# Shaping a minibinder to a winged helix-turn-helix regulator

The binder covers a largely helical surface of a winged helix-turn-helix transcriptional regulator from Bacteroidota, where hydrophobic side chains lie among lysines and arginines. All structures and outcomes described here are computed predictions, and none has been measured.

Target sequence: MKSNGRDLDYYLMPWLGKTMKYIDYFMADGLRDHDIDLTKTQMIMLFRLKMADGQPQNNLAYITNRDKASLARLLTTMENKNLVARIPSKEDGRVNLIYITKHGEEMMENAKPILVKLMDEMQAGLSREDIETVTKVLKKIQENIKTEELVALETK

Starting binder, 66 residues: DEEEEYEEIEKQILELFEKAADNGDDDDDLFNIFFLDIFFEYAKENGDTETIKSIKKEVKRMSKRQ

Co-folded model of the target and the binder:
Amino acid sequence: MKSNGRDLDYYLMPWLGKTMKYIDYFMADGLRDHDIDLTKTQMIMLFRLKMADGQPQNNLAYITNRDKASLARLLTTMENKNLVARIPSKEDGRVNLIYITKHGEEMMENAKPILVKLMDEMQAGLSREDIETVTKVLKKIQENIKTEELVALETK
Amino acid sequence: DEEEEYEEIEKQILELFEKAADNGDDDDDLFNIFFLDIFFEYAKENGDTETIKSIKKEVKRMSKRQ
């Protein structure tokens, strides 16, 4: 006879939150162990610049949905790590153009295989059936909580 | 041809990222597209056609949502 009561393990949300917290620590620690000194936000910025290098700093604030002070701190940190360079525009010296450096490119390329390795380690011992079942459950949860308002936010 | 198909998939992934970034999507969404690019490159290097097929489906699905 199945238990019909609810206990701490019945609800998925605490497990999902804890798991994501552990994943964040695991990924950050794994990158550090391989001498990859990059945060998630820094990797996203480098990937953006690789696609379209030399963008004005104000454009990056707009398209990253960041206030100007937050972006300035991010770019200063990345510049101190020699990941990016700020160069005054020839057309308007008041405008700084942001470029990925050779070191920034190398760090990104070195990070990619490490990220794949860490993702594989996280899922070690899981069967394809396990992964498919979890994916199906997660998609169902998303369907249950999706609303007209949430859909509108995804398309903005 | 296989190489031409892979170049198109790569192009579509980069277009998804650029469009999401231009729309101001948050870092988590952008990072998921970044991971998609990483997994595609890894699958190509290892001849993992099953993963490439799965990525192509996901890219198509994500493109419809935009």
């Amino acid at each position: 006879m199945k238990s019909n009561g609810r206990d701490l393990d019945y609800y998925l949300m605490p497990w999902l939150g804890k798991t994501m917290k552990y994943i964040d620590y695991f990924m950050a620690d794994g990158l550090r162990d391989h001498d990859i000194d990059l945060t998630k936000t820094q990797m996203i910025m480098l990937f953006r610049l690789k696609m379209a290098d030399g963008q004005p700093q104000n454009n990056l604030a707009y398209i990253t949905n960041r206030d100007k002070a937050s972006l300035a701190r991010l770019l200063t940190t990345m510049e101190n790590k020699n990941l990016v360079a700020r160069i005054p525009s020839k057309e308007d010296g008041r405008v700084n153009l942001i470029y990925i450096t050779k070191h920034g490119e190398e760090m990104m390329e070195n990070a990619k295989p490490i990220l794949v390795k860490l993702m594989d380690e996280m899922q070690a011992g899981l069967s394809r059936e396990d992964i498919e079942t979890v994916t199906k459950v997660l998609k169902k949860i998303q369907e249950n909580i999706k609303t007209e308002e949430l859909v509108a936010l995804e398309t903005k | 041809d296989e190489e031409e198909e892979y170049e198109e998939i790569e192009k579509q992934i980069l277009e998804l990222f650029e469009k999401a970034a231009d729309n101001g999507d948050d870092d988590d969404d952008l990072f998921n597209i970044f991971f998609l690019d990483i997994f595609f490159e890894y699958a190509k290097e290892n001849g993992d056609t099953e993963t490439i097929k799965s990525i192509k489906k996901e890219v198509k699905r994500m493109s419809k949502r935009q």

The binder's first helix meets target Phe47, Arg48 and Met51. Its second runs from target Lys40 and Arg66, across Met43 and Ile44, to Leu115, Val116 and Met119. Changes always refer to the binder, and each design is compared with its parent, the best design so far.

## 1. D22A and F35Y

The model predicts essentially unaltered binding for D22A with F35Y. In the first helix, Ala22 gives up the aspartate's salt bridge to target Arg48. In the second, Tyr35 keeps the phenylalanine's contacts with target Met27, Leu115 and Met119. The bridge appears dispensable, unless the changes offset each other.

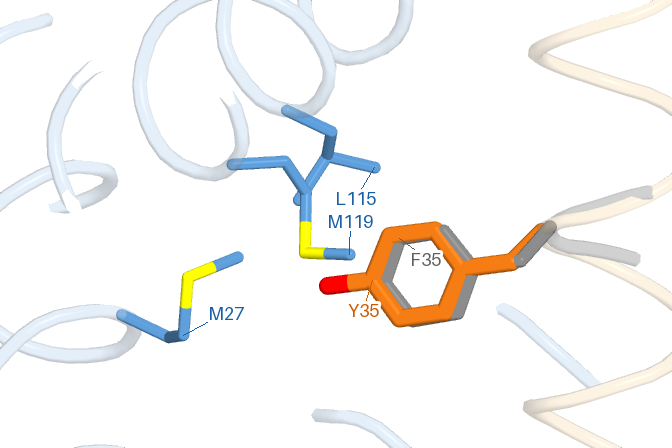
F35Y beside target Met27, Leu115 and Met119, with the old side chain gray, the new one orange and target residues blue. The close-ups each come from a single predicted structure, whose polar contacts are dashed; a bond that most other predictions lack is treated as absent in the text.

## 2. F35W and R65Q

F35W with R65Q is predicted to be roughly binding-neutral. Trp35 reaches the same target residues as phenylalanine. In the third helix, Gln65 removes a positive charge near target Lys146 and grazes Leu153 and Glu154. Binder Glu18 also pairs with target Arg48, and binder Glu41 meets target Lys112, without net benefit.

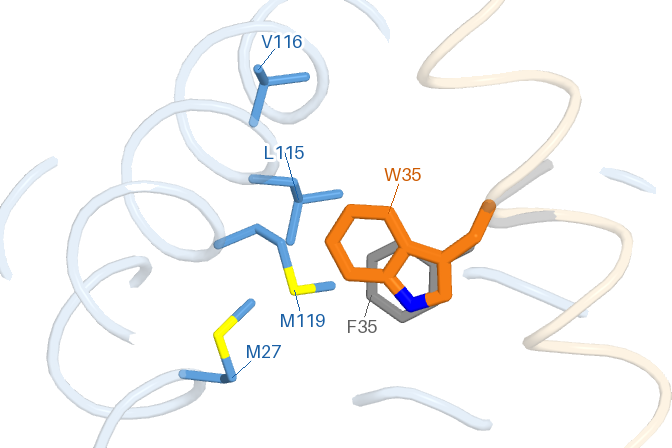
F35W beside target Met27, Leu115, Val116 and Met119.

## 3. L14V

Should L14V be adopted, the target is expected to be held about equally tightly. The shorter valine keeps target Met51 but no longer reaches Phe47, suggesting that this first-helix contact contributes little.

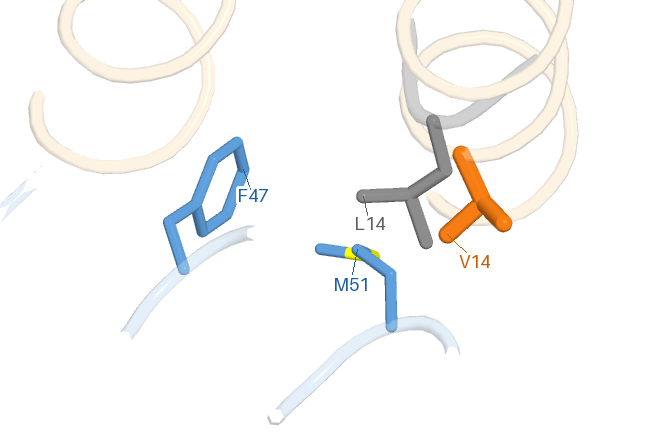
L14V beside target Phe47 and Met51.

## 4. F34E and Y42F

The computed binding call for F34E with Y42F is a large loss. The model cannot place this binder reliably. In the parent, Phe34 sits among target Met43, Phe47, Met108 and Leu115, while Tyr42 touches target Val116. Burying a charge in that hydrophobic cluster probably costs more than removing a hydroxyl, though neither change is tested alone.

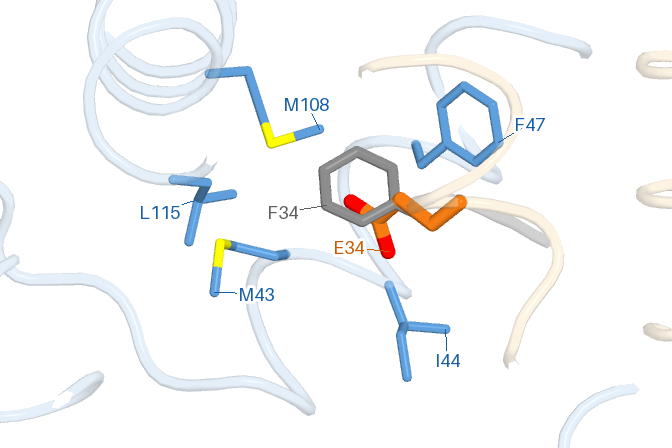
F34E, overlaid on the parent's pose, with target Met43, Ile44, Phe47, Met108 and Leu115.

## 5. F35L and D37E

For F35L with D37E, the model predicts improved binding. Leu35 keeps target Met119 but loses Met27 and Leu115, while Glu37 lies against target Phe47 as aspartate did. The contacts do not explain the gain, although both new residues generally favor helices more than those they replace. This design becomes the parent.

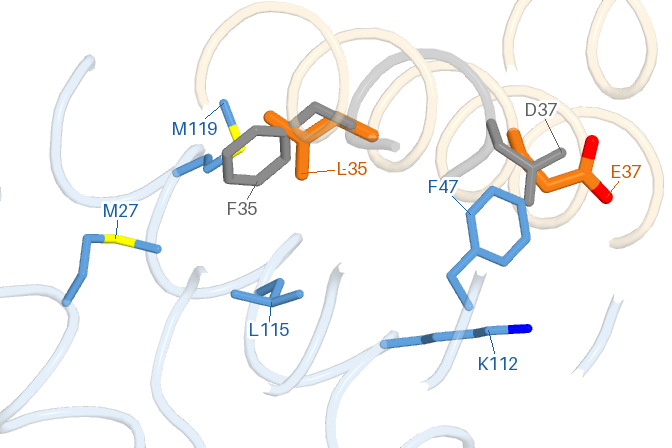
F35L and D37E with target Met27, Phe47, Lys112, Leu115 and Met119.

## 6. L14I and F17I

L14I with F17I is a predicted loss for binding. Ile14 leaves target Phe47 and only brushes Met51; Ile17 keeps both but loses the ring's contact with Arg48. Binder Phe39 also parts from target Val116. Since Val14 was tolerated, the missing ring at 17 is the likelier cause, though it is not isolated.

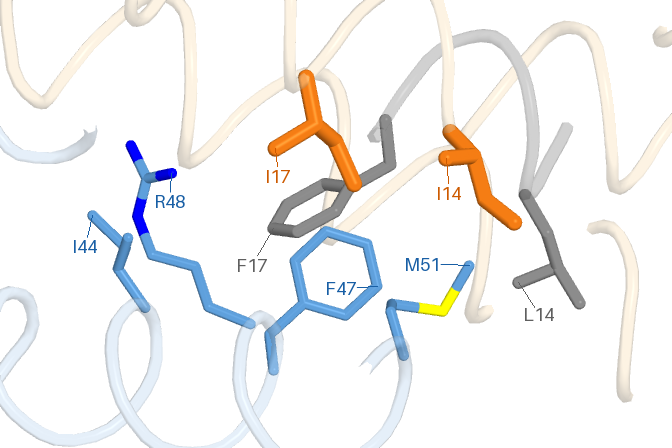
L14I and F17I with target Ile44, Phe47, Arg48 and Met51.

## 7. L14F and E37L

With L14F and E37L, the predicted hold on the target stays about the same. Phe14 keeps target Phe47 and Met51, and Leu37 keeps Phe47. Binder Phe17, Glu41 and Tyr42 gain contacts with target Tyr62, Lys50 and Pro113, respectively, but binder Asp27 loses its hydrogen bond to target Thr41. Extra hydrophobicity here brings no evident reward.

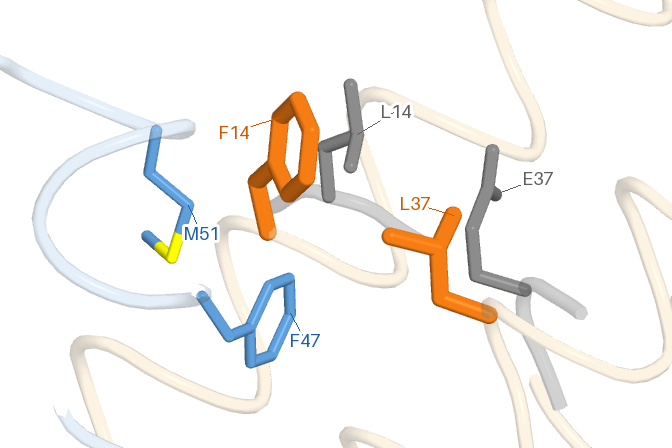
L14F and E37L beside target Phe47 and Met51.

## 8. F31W

The predicted binding call for F31W is little change. This second-helix ring rests on target Lys40, Met43 and Ile44, and tryptophan extends to Leu115 as well. The site seems to have room for a larger aromatic without needing one.

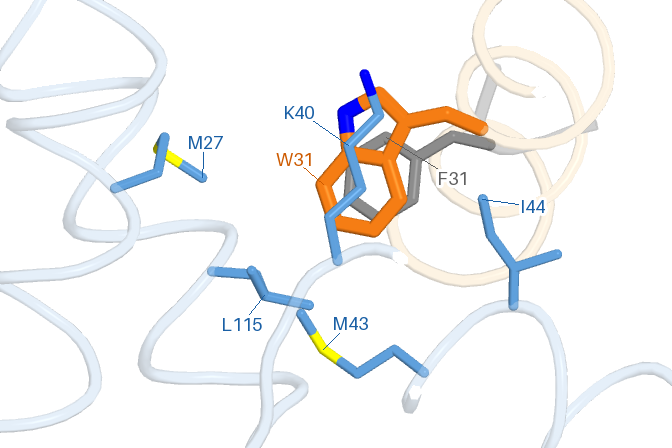
F31W among target Met27, Lys40, Met43, Ile44 and Leu115.

## 9. F17W and F31L

Modelling of F17W with F31L indicates severely impaired binding. Trp17 retains target Phe47, Arg48 and Met51, but Leu31 loses Met43. Binder Leu14 also leaves target Phe47, and binder Phe34 leaves target Leu115. Crowding at 17, underfilling at 31, or both may disturb the packing.

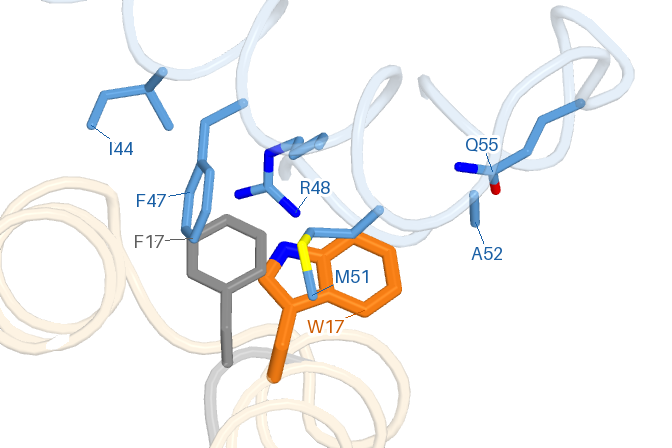
F17W with target Ile44, Phe47, Arg48, Met51, Ala52 and Gln55.

## 10. I33L and F39I

I33L with F39I is a computed gain for binding. Both lie in the second helix, where neither residue at 33 makes lasting target contact. Ile39 keeps target Met119 and gives up Val116. The contacts offer no explanation, though leucine may stabilize the helix. Both changes pass into the new parent.

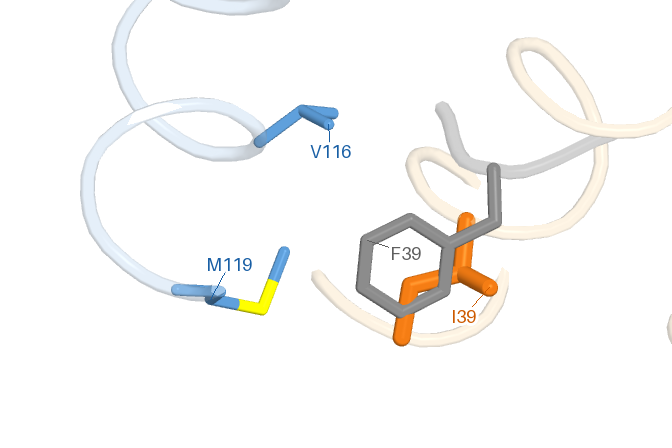
F39I beside target Val116 and Met119.

## 11. L30F and F31W

Should L30F and F31W be adopted, the target is expected to be held far more weakly. No dependable binding arrangement emerges. The parent's Leu30 and Phe31 both press against target Ile44, and enlarging both may overfill that space. Trp31 alone was tolerated earlier, which casts suspicion on Phe30.

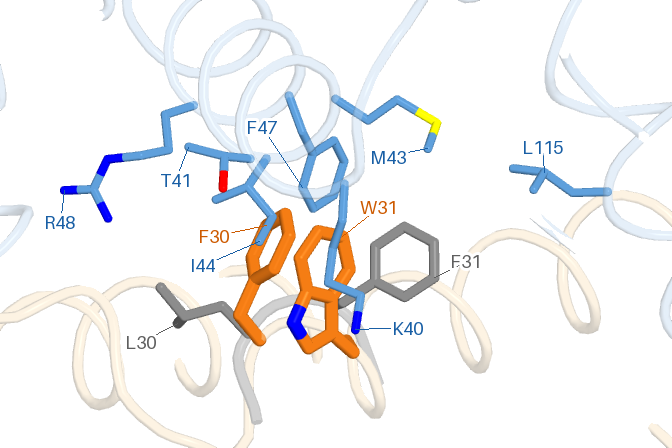
L30F and F31W, overlaid on the parent's pose, with target Lys40, Thr41, Met43, Ile44, Phe47, Arg48 and Leu115.

## 12. L30F

For L30F alone, the computed binding call is a large loss. The ring meets target Arg48 instead of Ile44, and the binder moves. Binder Leu14 loses target Phe47, binder Phe17 loses target Arg48, and binder Asp27 loses its hydrogen bond to target Thr41. Phenylalanine apparently cannot fit where leucine sits.

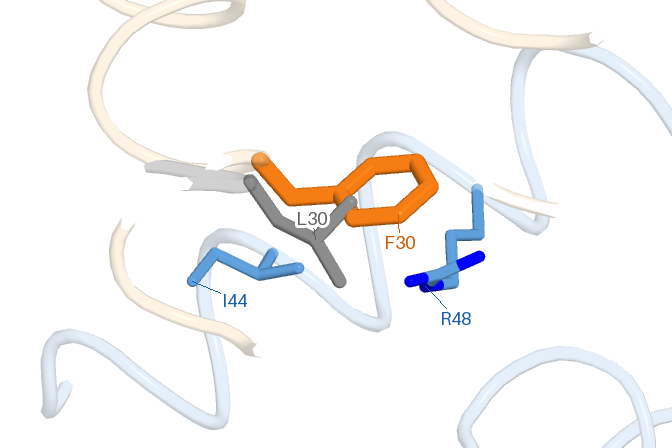
L30F beside target Ile44 and Arg48.

## 13. L35Y and E37D

The model predicts greatly impaired binding for L35Y with E37D. Tyr35 still touches target Met119 and Asp37 still touches target Phe47, so the contacts leave this unexplained. The same residues were tolerated together in design 1, suggesting that their effect depends on the surrounding sequence.

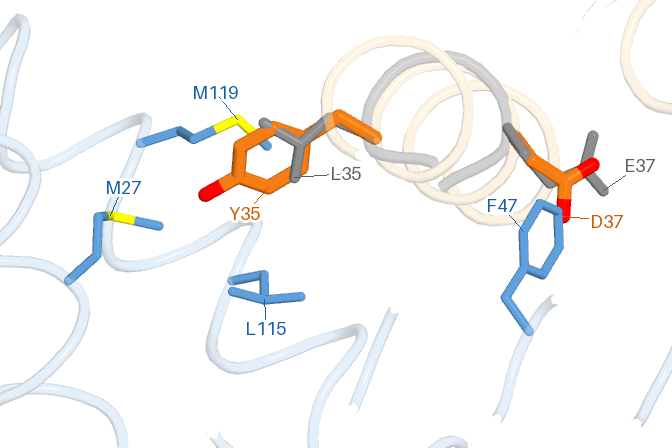
L35Y and E37D with target Met27, Phe47, Leu115 and Met119.

## 14. F31W and I38V

F31W with I38V is approximately binding-neutral in the prediction. Trp31 again adds target Leu115, and the smaller Val38, further along the helix, keeps target Lys112. Binder Glu41 comes near the similarly charged target Glu109, at no apparent net cost.

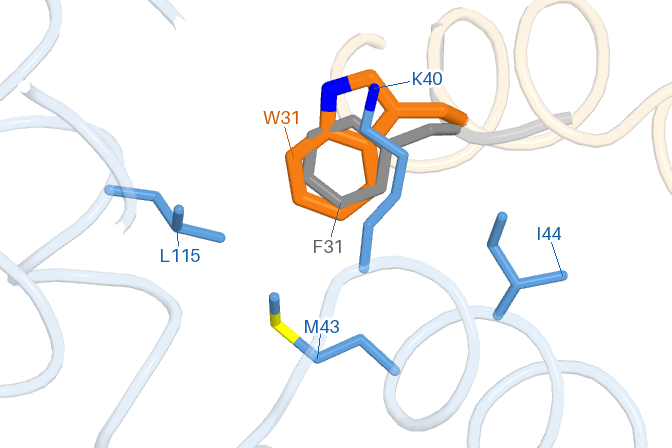
F31W among target Lys40, Met43, Ile44 and Leu115.

## 15. F31W

With F31W alone, the target is expected to be held about as tightly as before. Tryptophan adds target Leu115 to Lys40, Met43 and Ile44, as in design 8. Comparison with design 14 implies that Val38 also matters little in this parent.

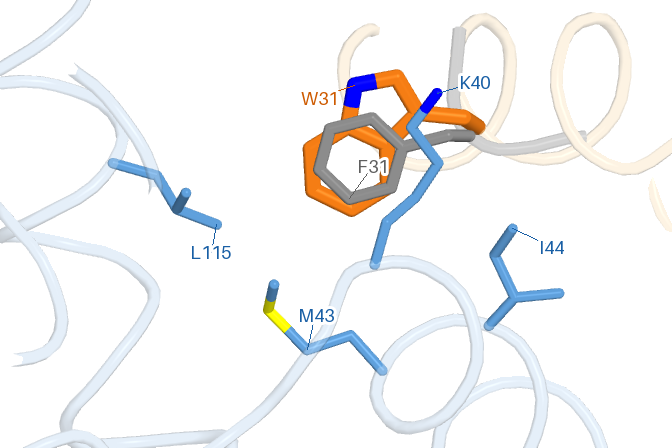
F31W with target Lys40, Met43, Ile44 and Leu115.

## 16. L14Q and K44E

The modelled binding call for L14Q with K44E is no appreciable change. Gln14 keeps target Met51 and loses Phe47, as valine did. Binder position 44, in the second helix, has no persistent target contact with either charge. Position 14 thus seems to accept even a polar side chain.

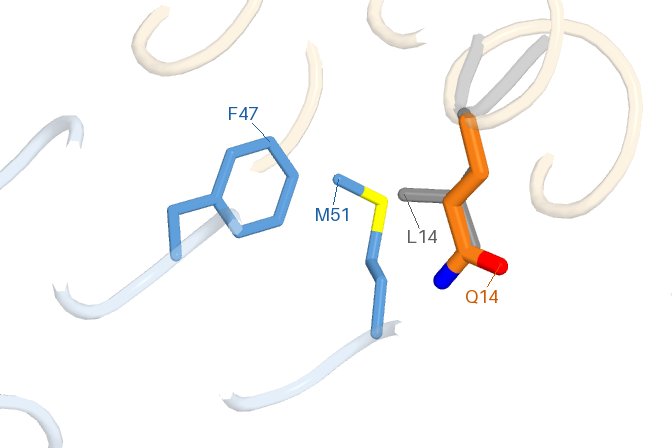
L14Q beside target Phe47 and Met51.

## 17. A21E

The prediction for A21E is improved binding. In the first helix, alanine only skims target Arg48 and Ile63, whereas glutamate forms a salt bridge with Arg48. The binder shifts: its Leu35 gains target Leu115, its Tyr42 gains target Lys112 and Pro113, and its Phe17 leaves target Arg48. The gain may reflect both the charge pair and the new seating. This design becomes the parent.

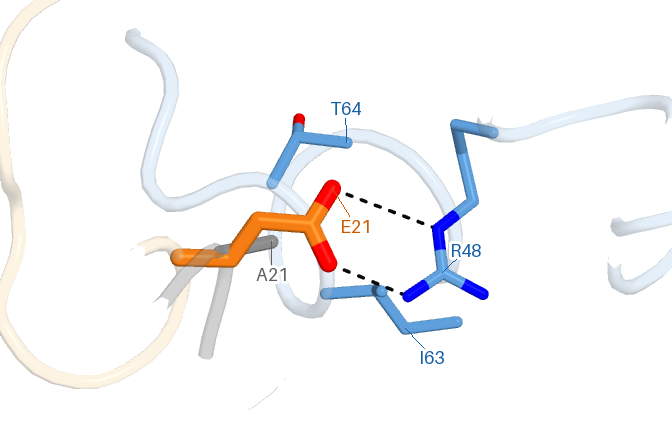
A21E with target Arg48, Ile63 and Thr64.

## 18. F31W and I38V

On this parent, F31W with I38V is a predicted loss for binding. Both residues keep their former partners and add target Leu115, so lost contacts do not account for it. The pair was neutral in design 14; the shifted binder may accommodate it less well.

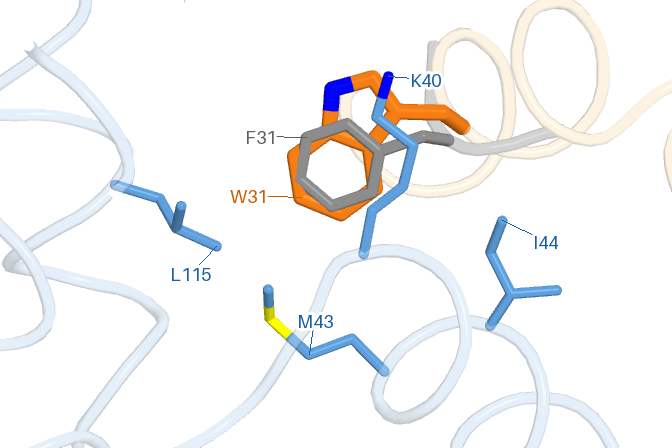
F31W beside target Lys40, Met43, Ile44 and Leu115.

## What the target favors

Design 17 is the best overall, carrying A21E, I33L, F35L, D37E and F39I. Its interface is modelled with confidence, and its predicted binding is far better than the starting binder's.

Final sequence: DEEEEYEEIEKQILELFEKAEDNGDDDDDLFNLFLLEIIFEYAKENGDTETIKSIKKEVKRMSKRQ

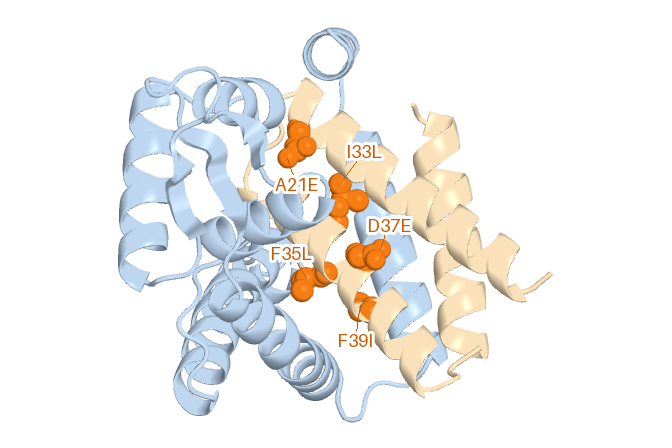
The final complex, with the target pale blue, the binder pale orange and side chains that differ from the start as orange spheres.

The predictions favor a hydrophobic center on the binder's second helix: Leu30 against target Ile44, Phe31 over target Lys40, Met43 and Ile44, and Phe34 among target Met43, Phe47, Met108 and Leu115. On the first helix, they support keeping Phe17 against target Phe47 and Met51, while position 14 is permissive. Near target Met119, they favor aliphatic Leu35 and Ile39, although these arrive together with Glu37 and Leu33, respectively.

Acidic binder residues complement the basic rim. Glu21, paired with target Arg48, is the only isolated gain. Binder Asp27, Asp28 and Glu41 pair with target Arg66, Lys40 and Lys112, respectively, but their individual value is untested.

The predictions argue most directly against phenylalanine at binder position 30. From paired changes, they also caution against a charge at 34, replacing Phe17, shrinking Phe31, and combining Tyr35 with Asp37 or Trp31 with Val38 in the later parents. Across these designs, a well-fitting side chain appears to matter more than added bulk or extra contacts.